The site on this DUF370 domain-containing protein from Bacillota poses a problem of mixed chemistry. Its helices set acidic and basic side chains among greasy ones, and the neighbouring strands and loop add isoleucine, leucine, proline and asparagine. A binder has to cover the hydrophobic parts without stranding the polar groups between them.

The target sequence: MYIHLGHVTLTALKNIVGIFDMDTATVQKATRNFLRQGEINHEIINVSNELPKTFVVCERKGVKKTYISPVAVGTLEKRLNRKL

The starting binder, a 113-residue nanobody: DVQLQASGGGSVQAGGSLRLSCVASQNVSDFLFIGWYRQVPGSQRERVALIFSEYPFYAGSVEGRFTISRDNAKNSIYLQMNNLKPEDSAVYYCRAQDDGPYWGQGTQVTVSS

Folding the sequences together gives this model.
């Protein structure tokens, strides 16, 4: 079961750890440090060059990926609810 | 405590170019993201371009025409605006995200047909 993150990017629902709004979640230092560490570790996946609205944290068997998505949090949550 | 100073606005004919500058009171690489917004009177501010994690992002309406860049030595970001259209006329603001949003003062861009 997969969810569309924008452009041509899909991710498996079972791998999603969290969906976060870019503007509100990044006010916290822990969030900023998490994203900076993800960049250092090459875990950040830019979905497109469109302006980001969310980041979607994923993990499978210890492998982390964080997708930077142009799709709003509310839109992604609606997509999740339709698949569940 | 973060101060941002935007400049470089002006009047230009359609098809022309302008370059906006934004100088920060600290190293611009210290911000999680920094970029440009614009506002037409009576409308909400809209996102135009930003740099997040060393990668540039653009609104669809400006993609291919505008280029955002960063100069860490000058504590500055820039917006190179090419092939300007009358609909690009707006007040342009720079914004930096740290422990909250910080905004510069606006600079007017006017594109005549």
């Amino acid at each position: 079961m997969y969810i569309h993150l924008g452009h041509v990017t899909l991710t498996a629902l079972k791998n999603i750890v969290g969906i976060f709004d870019m503007d509100t979640a990044t006010v916290q230092k822990a969030t900023r440090n998490f994203l900076r560490q993800g960049e250092i570790n090459h875990e950040i996946i830019n979905v497109s060059n469109e302006l980001p609205k969310t980041f979607v944290v994923c993990e499978r068997k210890g492998v982390k990926k964080t997708y930077i998505s142009p799709v709003a949090v509310g839109t992604l949550e609606k997509r999740l609810n339709r698949k569940l | 405590d973060v101060q941002l100073q935007a400049s470089g606005g002006g009047s230009v004919q359609a098809g022309g170019s302008l370059r906006l500058s934004c100088v920060a009171s600290q190293n611009v690489s210290d911000f999680l993201f920094i970029g440009w917004y614009r506002q037409v009177p009576g409308s909400q501010r809209e996102r135009v371009a930003l740099i997040f994690s060393e990668y540039p992002f653009y609104a669809g309406s400006v993609e291919g025409r505008f280029t955002i860049s960063r100069d860490n030595a000058k504590n500055s970001i820039y917006l190179q605006m090419n092939n300007l259209k009358p609909e690009d006329s707006a007040v342009y603001y720079c914004r930096a995200q740290d422990d909250g949003p910080y905004w510069g003062q606006g600079t007017q861009v006017t594109v005549s047909s």

All structures and outcomes here were computed, so changes in binding are predictions and not measurements. Residues are numbered sequentially along each chain, without an antibody numbering scheme.

At the start, the binder's CDR1 loop lay against target Thr26, Arg32, Leu35 and Arg36, while CDR2 reached from Met22 to the loop around Leu51. Binder Arg47 and Arg95 formed salt bridges with target Asp23. Each trial applied substitutions to the working design, the best one so far, and was compared with it.

## Trial 1: positions 33, 56 and 97

Changing binder Phe33 to Leu, Pro56 to Leu and Gln97 to Arg raised predicted affinity. In CDR3, Arg97 traded glutamine's hydrogen bond with target Thr26 for a salt bridge with Asp23. In CDR1, Leu33 packed against Thr26, which phenylalanine had only grazed, while position 56 stayed marginal. The new charge pair is a plausible contributor, though no substitution was isolated. All three were kept.

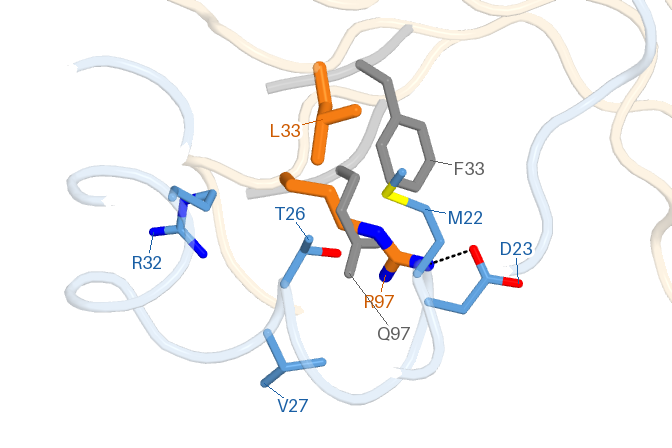
Binder Gln97 to Arg and Phe33 to Leu near target Met22, Asp23, Thr26, Val27 and Arg32, with old side chains gray, new ones orange and target residues blue. Only one of the repeated predictions is pictured each time, with dashes for its possible hydrogen bonds; the text goes by what most predictions agree on, which may be fewer bonds.

## Trial 2: position 33

With binder Leu33 to Asn, predicted affinity fell, and the model could not place the binder reliably. Leucine had rested against target Thr26, so a polar amide may have been a poor replacement in these surroundings. Leucine stayed.

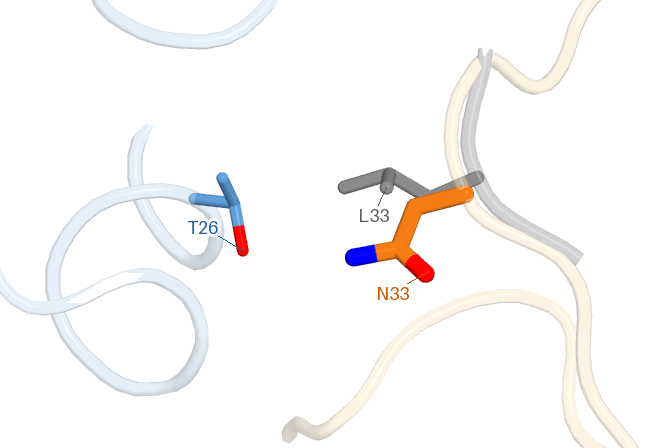
Binder Leu33 to Asn beside target Thr26.

## Trial 3: positions 30 and 32

Binder Asp30 to Ser and Leu32 to Phe, both in CDR1, were together predicted to be helpful. Leucine had contacted target Arg32 and Leu35, and the broader ring also reached Thr26 and Arg36. Arginine's long side chain can offer a good surface to an aromatic ring, which may have outweighed the loss of Asp30's backbone hydrogen bond to Arg36. Both entered the working design.

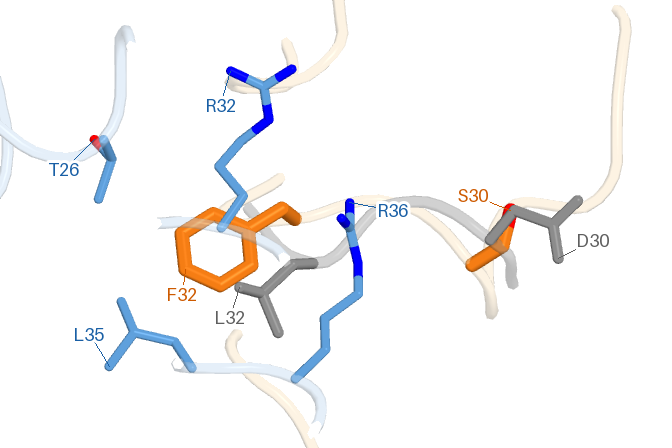
Binder Leu32 to Phe and Asp30 to Ser with target Thr26, Arg32, Leu35 and Arg36.

## Trial 4: positions 32 and 56

Binder Phe32 to Trp with Leu56 to His lowered predicted affinity sharply, and no dependable complex emerged. Tryptophan may have been too bulky for phenylalanine's place against the target helices. Leu56 had only brushed target Asn49, but its replacement cannot be cleared of blame. Neither was kept.

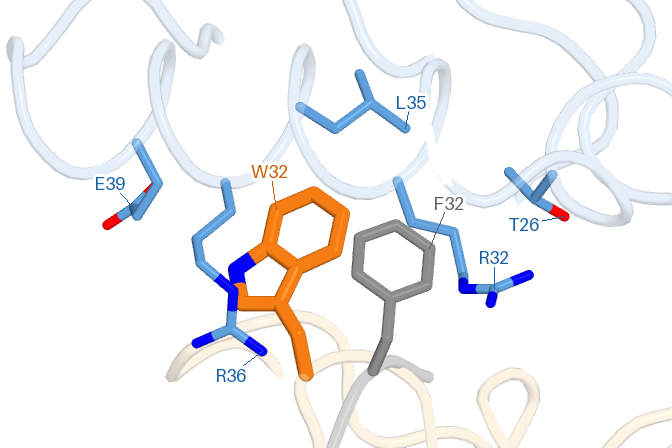
Binder Phe32 to Trp with target Thr26, Arg32, Leu35, Arg36 and Glu39.

## Trial 5: positions 52 and 57

Changing binder Phe52 to Met and Phe57 to Leu made binding much less likely, by the model, and left the pose uncertain. Both CDR2 rings had packed against the target: Phe52 on Ile44, and Phe57 across Asn46, Ile68 and the loop from Asn49 to Pro52. Aliphatic side chains may not reproduce such flat, broad surfaces. Both rings stayed.

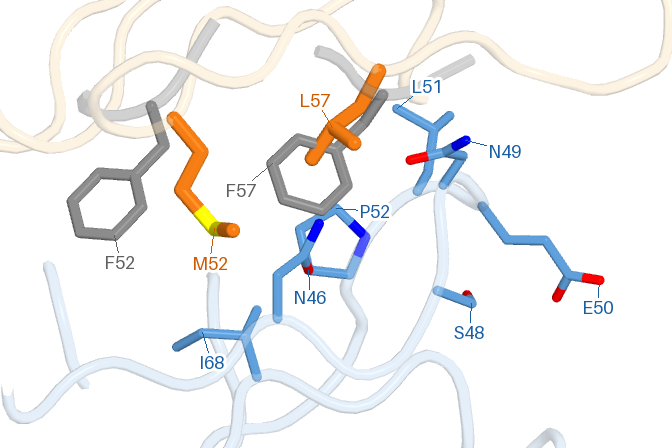
Binder Phe57 to Leu and Phe52 to Met with target Asn46, Ser48 to Pro52, and Ile68.

## Trial 6: position 53

Binder Ser53 to Arg was predicted to be very harmful, with no trustworthy placement of the binder. Serine had packed against target Glu39 and hydrogen-bonded to it. Arginine might seem a natural partner for glutamate, but it probably lacked room, and target Arg36 lay nearby. Serine was retained.

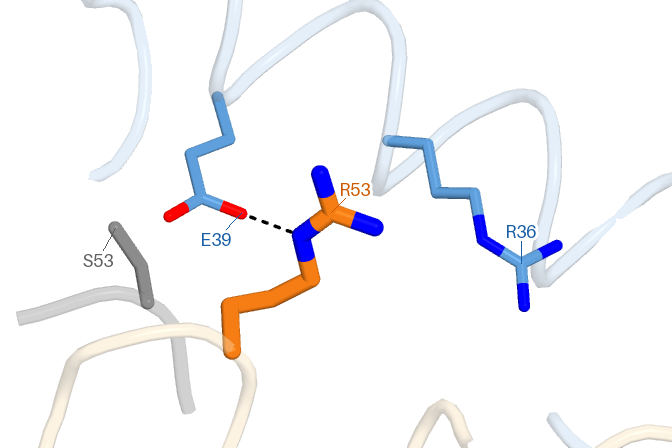
Binder Ser53 to Arg near target Arg36 and Glu39.

## Trial 7: positions 53 and 58

Predicted affinity was far lower with binder Ser53 to Asp and Tyr58 to Phe, and the pose was unresolved. Aspartate would put a negative charge beside target Glu39. Tyr58 had bonded to target Asn49 backbone to backbone, which phenylalanine could also do, so aspartate is the likelier culprit. The pair was dropped.

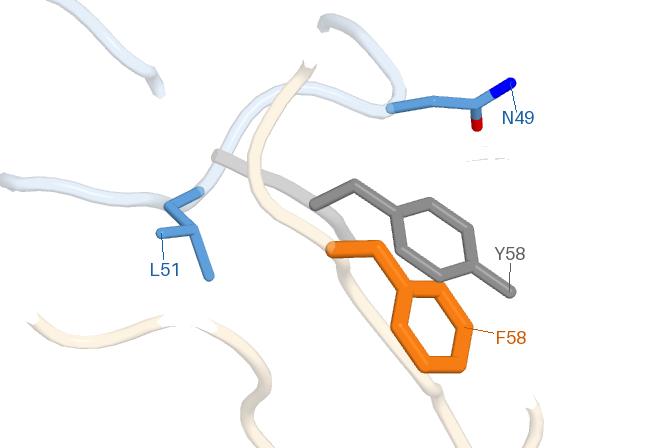
Binder Tyr58 to Phe beside target Asn49 and Leu51.

## Trial 8: positions 57 and 98

Binder Phe57 to Leu with Asp98 to Ser brought a steep fall in predicted affinity and no credible pose. Asp98 had only skimmed target Arg32 and Arg36, whereas Phe57 had covered the loop around Leu51. That points toward the lost ring, although the lost charge could also matter. Neither was adopted.

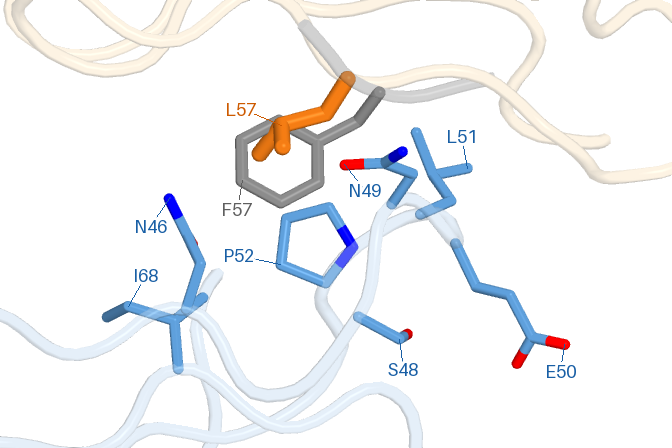
Binder Phe57 to Leu with target Asn46, Ser48 to Pro52, and Ile68.

## Trial 9: positions 50 and 57

By the model, binder Leu50 to Ser with Phe57 to Leu was far less likely to bind, and its position was in doubt. Both original CDR2 residues had leaned on target Leu51 and Pro52. Shrinking them together presumably left that hydrophobic patch poorly covered. The working design stood.

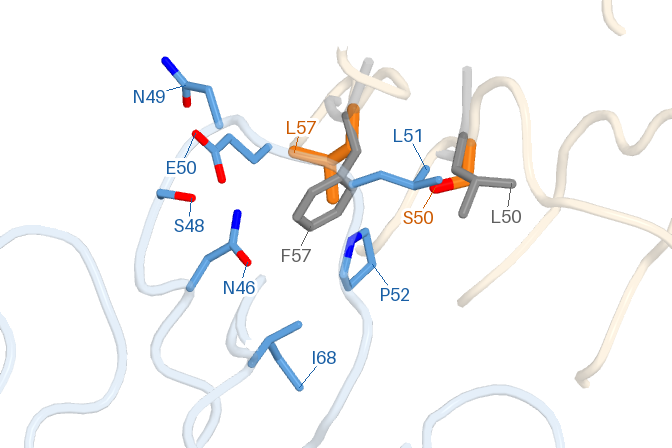
Binder Phe57 to Leu and Leu50 to Ser with target Asn46, Ser48 to Pro52, and Ile68.

## Trial 10: positions 30, 32 and 97

Binder Ser30 to Asn, Phe32 to Leu and Arg97 to Glu cut predicted affinity heavily, leaving no convincing complex. Ser30 had contributed little contact. Arg97 had hydrogen-bonded to target Thr26 and the backbone of Asp23, so glutamate would bring like charges together, while leucine gave up the ring's wider reach. Either could explain the result, and all three were discarded.

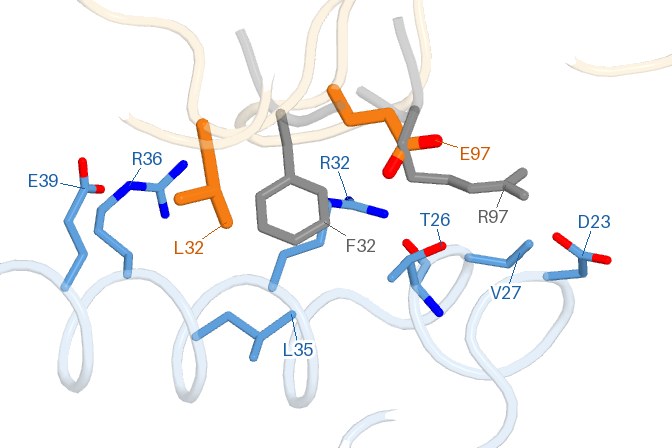
Binder Phe32 to Leu and Arg97 to Glu with target Asp23, Thr26, Val27, Arg32, Leu35, Arg36 and Glu39.

## Trial 11: positions 53 and 59

Combining binder Ser53 to Arg with Ala59 to Thr gave much lower predicted affinity and an unreliable pose. Arginine alone had already done this in place of the serine bonded to target Glu39. Little can therefore be learned about position 59, at the fringe of target Leu51. Neither was kept.

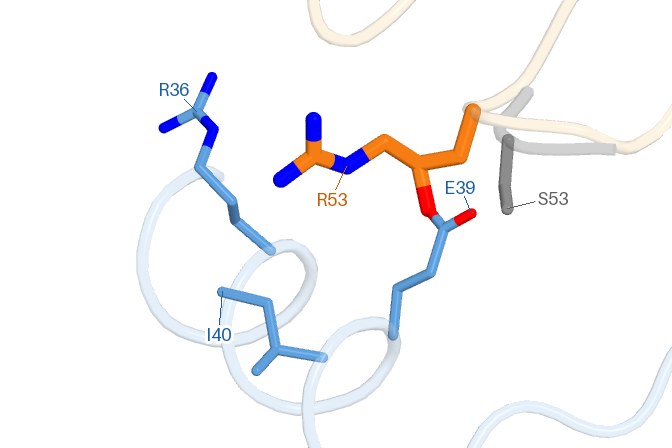
Binder Ser53 to Arg near target Arg36, Glu39 and Ile40.

## Trial 12: position 53

Binder Ser53 to Gly was predicted to be harmless, with no clear gain. The hydrogen bond to target Glu39 disappeared, and binder Phe32 shifted toward that glutamate, away from target Thr26 and Arg32. Small size apparently mattered more here than the hydroxyl. The working design kept serine.

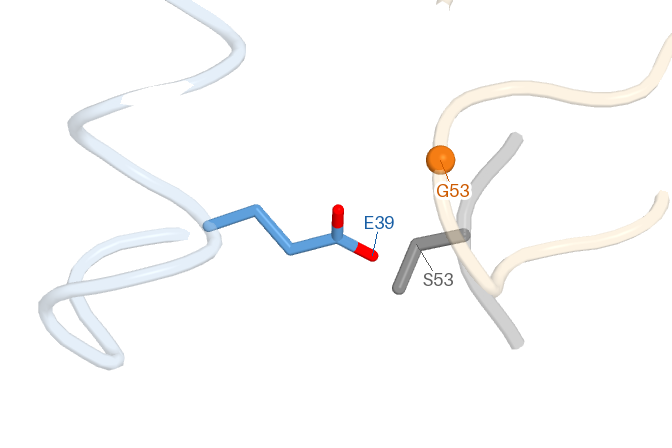
Binder Ser53 to Gly beside target Glu39.

## Trial 13: position 33

When binder Leu33 to Asn was tried again, predicted affinity rose. Asparagine preserved leucine's packing on target Met22 and added a hydrogen bond to Asp23, while binder Phe52 gained contact with Met22 and Thr26.

The same substitution had been unfavorable in trial 2, before Ser30 and Phe32 arrived. With their arrival, position 33 had moved its packing from target Thr26 to Met22, perhaps placing an amide within reach of a partner. Asn33 was carried forward.

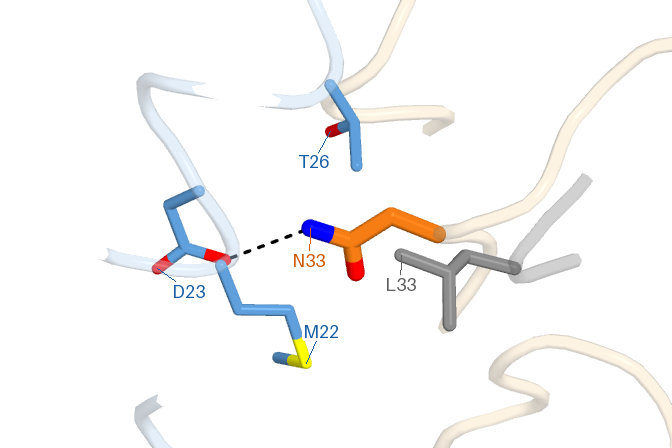
Binder Leu33 to Asn with target Met22, Asp23 and Thr26.

## Trial 14: positions 54 and 55

Binder Glu54 to Lys and Tyr55 to Leu, both in CDR2, were predicted to be harmful. Lysine removed a like-charge pairing with target Glu39 and packed against it, but formed no salt bridge. Leucine touched only target Asn46, losing tyrosine's packing on Ile44 and Ile68 and its hydrogen bond to the Ile44 backbone. Those losses probably outweighed any electrostatic relief, and the pair was set aside.

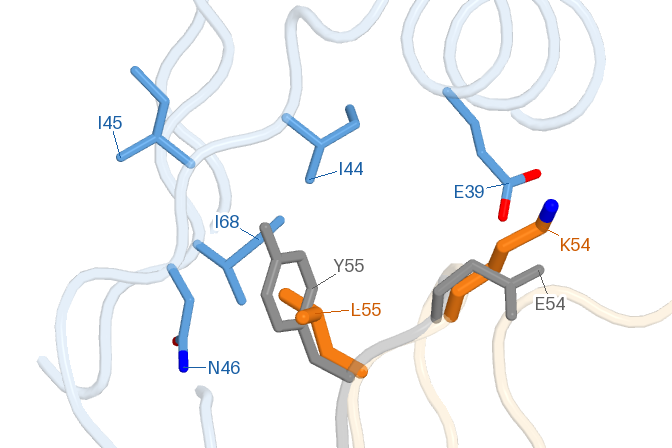
Binder Tyr55 to Leu and Glu54 to Lys with target Glu39, Ile44, Ile45, Asn46 and Ile68.

## Trial 15: positions 53 and 58

Predicted affinity was higher with binder Ser53 to Gly and Tyr58 to His. Serine's bond to target Glu39 was lost, but the backbones of binder Glu54 and Phe31 gained hydrogen bonds to Glu39 and Arg36 respectively, and binder Asn33 bonded to Thr26. Histidine, like tyrosine, hardly met the target.

Glycine may have let the loops settle closer. It had been neutral alone in an earlier background, however, so the credit belongs to the pair. Both joined the working design.

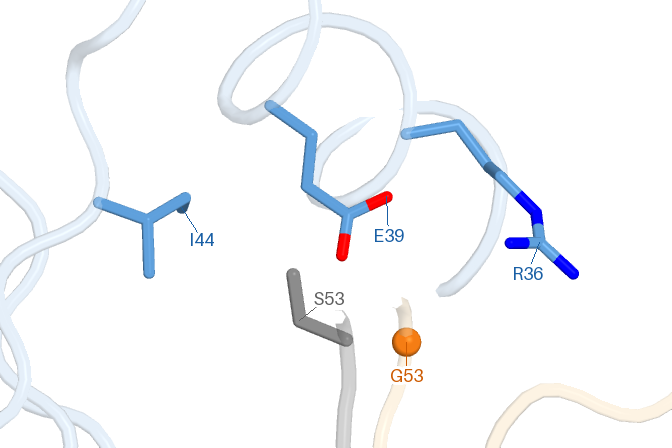
Binder Ser53 to Gly near target Arg36, Glu39 and Ile44.

## Trial 16: positions 52 and 98

Binder Phe52 to Trp with Asp98 to Ala sent predicted affinity far down. Tryptophan kept target Leu35 and Ile68 and reached Ile44, but left Met22 and Thr26. Alanine replaced the salt bridge to target Arg32 with a backbone hydrogen bond, and CDR1 lost some contact with Arg36. Both the altered fit and the missing charge could have contributed. Neither was retained.

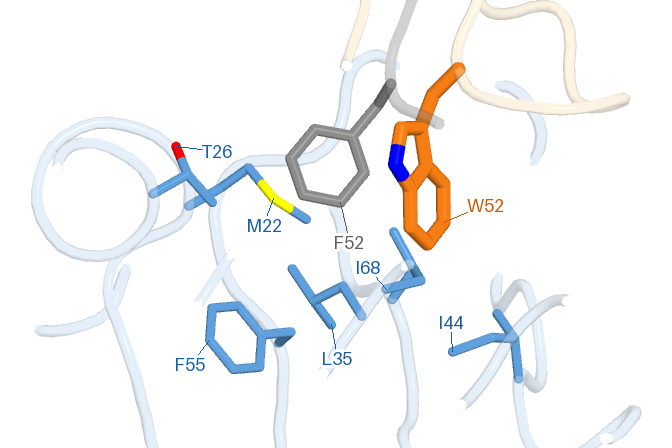
Binder Phe52 to Trp with target Met22, Thr26, Leu35, Ile44, Phe55 and Ile68.

## Trial 17: positions 52 and 57

Changing binder Phe52 to Lys and Phe57 to Leu was predicted to be severely harmful, and the model found no pose it could trust. Lysine would bring a charge into the largely hydrophobic patch of target Met22, Thr26, Leu35 and Ile68, while leucine again removed the ring from the target's loop. Both were rejected.

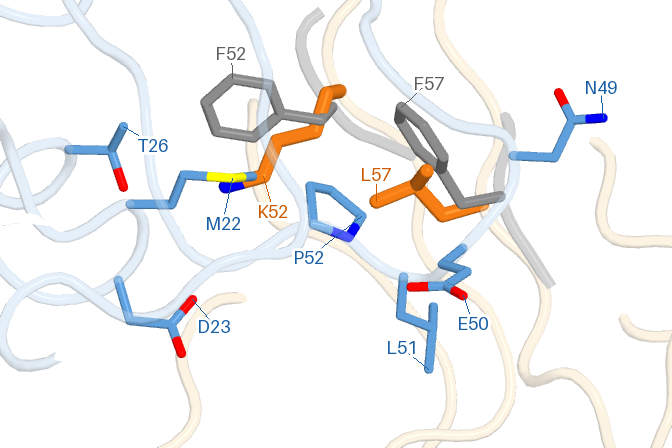
Binder Phe52 to Lys and Phe57 to Leu, laid onto the earlier design's pose, with target Met22, Asp23, Thr26 and Asn49 to Pro52.

## Trial 18: positions 55 and 58

Binder Tyr55 to Arg with His58 to Val left predicted affinity about level. Arginine preserved tyrosine's packing and backbone hydrogen bond at target Ile44, and added a salt bridge to Glu39 and a hydrogen bond to Asn46. Lost contact with Ile68 and lost CDR1 bonds to Arg36 may have offset those gains. Valine remained peripheral, and the working design was unchanged.

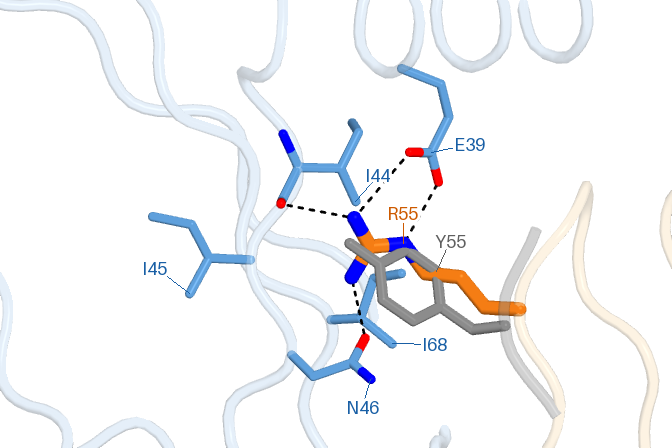
Binder Tyr55 to Arg with target Glu39, Ile44, Ile45, Asn46 and Ile68.

## Trial 19: positions 53 and 97

Reverting binder Gly53 to Ser and Arg97 to Gln made binding less likely, by the model. Serine regained its hydrogen bond to target Glu39, but glutamine offered only a bond to the backbone of Asp23 in place of a salt bridge. The bonds from binder Phe31 to Arg36 and Asn33 to Thr26 also vanished. Either reversion may have contributed, and neither was kept.

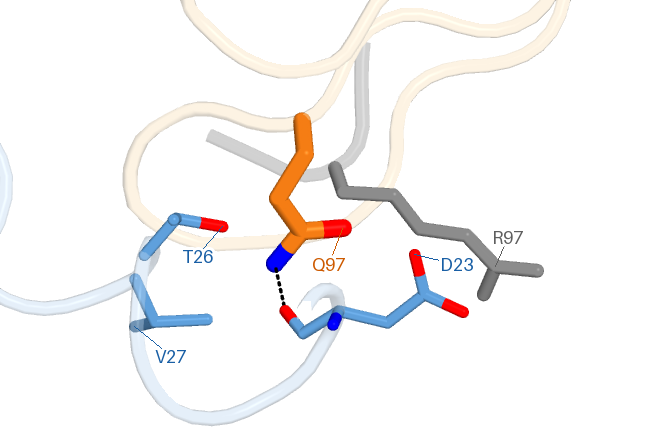
Binder Arg97 to Gln with target Asp23, Thr26 and Val27.

## What the target wants

The best design was the one from trial 15, with a confidently modelled interface and far higher predicted affinity than the start. It carried Asp30 to Ser, Leu32 to Phe, Phe33 to Asn, Ser53 to Gly, Pro56 to Leu, Tyr58 to His and Gln97 to Arg.

Its sequence: DVQLQASGGGSVQAGGSLRLSCVASQNVSSFFNIGWYRQVPGSQRERVALIFGEYLFHAGSVEGRFTISRDNAKNSIYLQMNNLKPEDSAVYYCRARDDGPYWGQGTQVTVSS

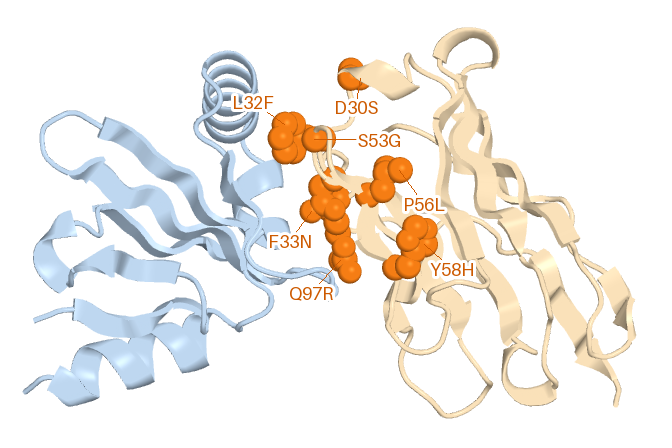
The whole final complex, with the target pale blue, the binder pale orange and side chains that differ from the start as orange spheres.

The predictions favor three binder phenylalanines: Phe32 against the target helix bearing Leu35 and Arg36, Phe52 over Met22 and Ile68, and Phe57 on the loop around Leu51. Every variant that replaced one fared much worse, although always alongside other substitutions.

Around those rings, they favor matched polar groups. Target Asp23 was met by binder Arg47, Arg97 and, given suitable CDR1 neighbours, Asn33, while target Arg32 paired with binder Asp98. Binder position 55 seems to need a long side chain that both packs on target Ile44 and bonds to its backbone, as tyrosine and arginine did. Position 53 is best kept tiny, with glycine or serine.

The predictions argue against large or charged side chains at binder position 53, an acid facing target Asp23, and trading the three rings for either aliphatic side chains or tryptophan.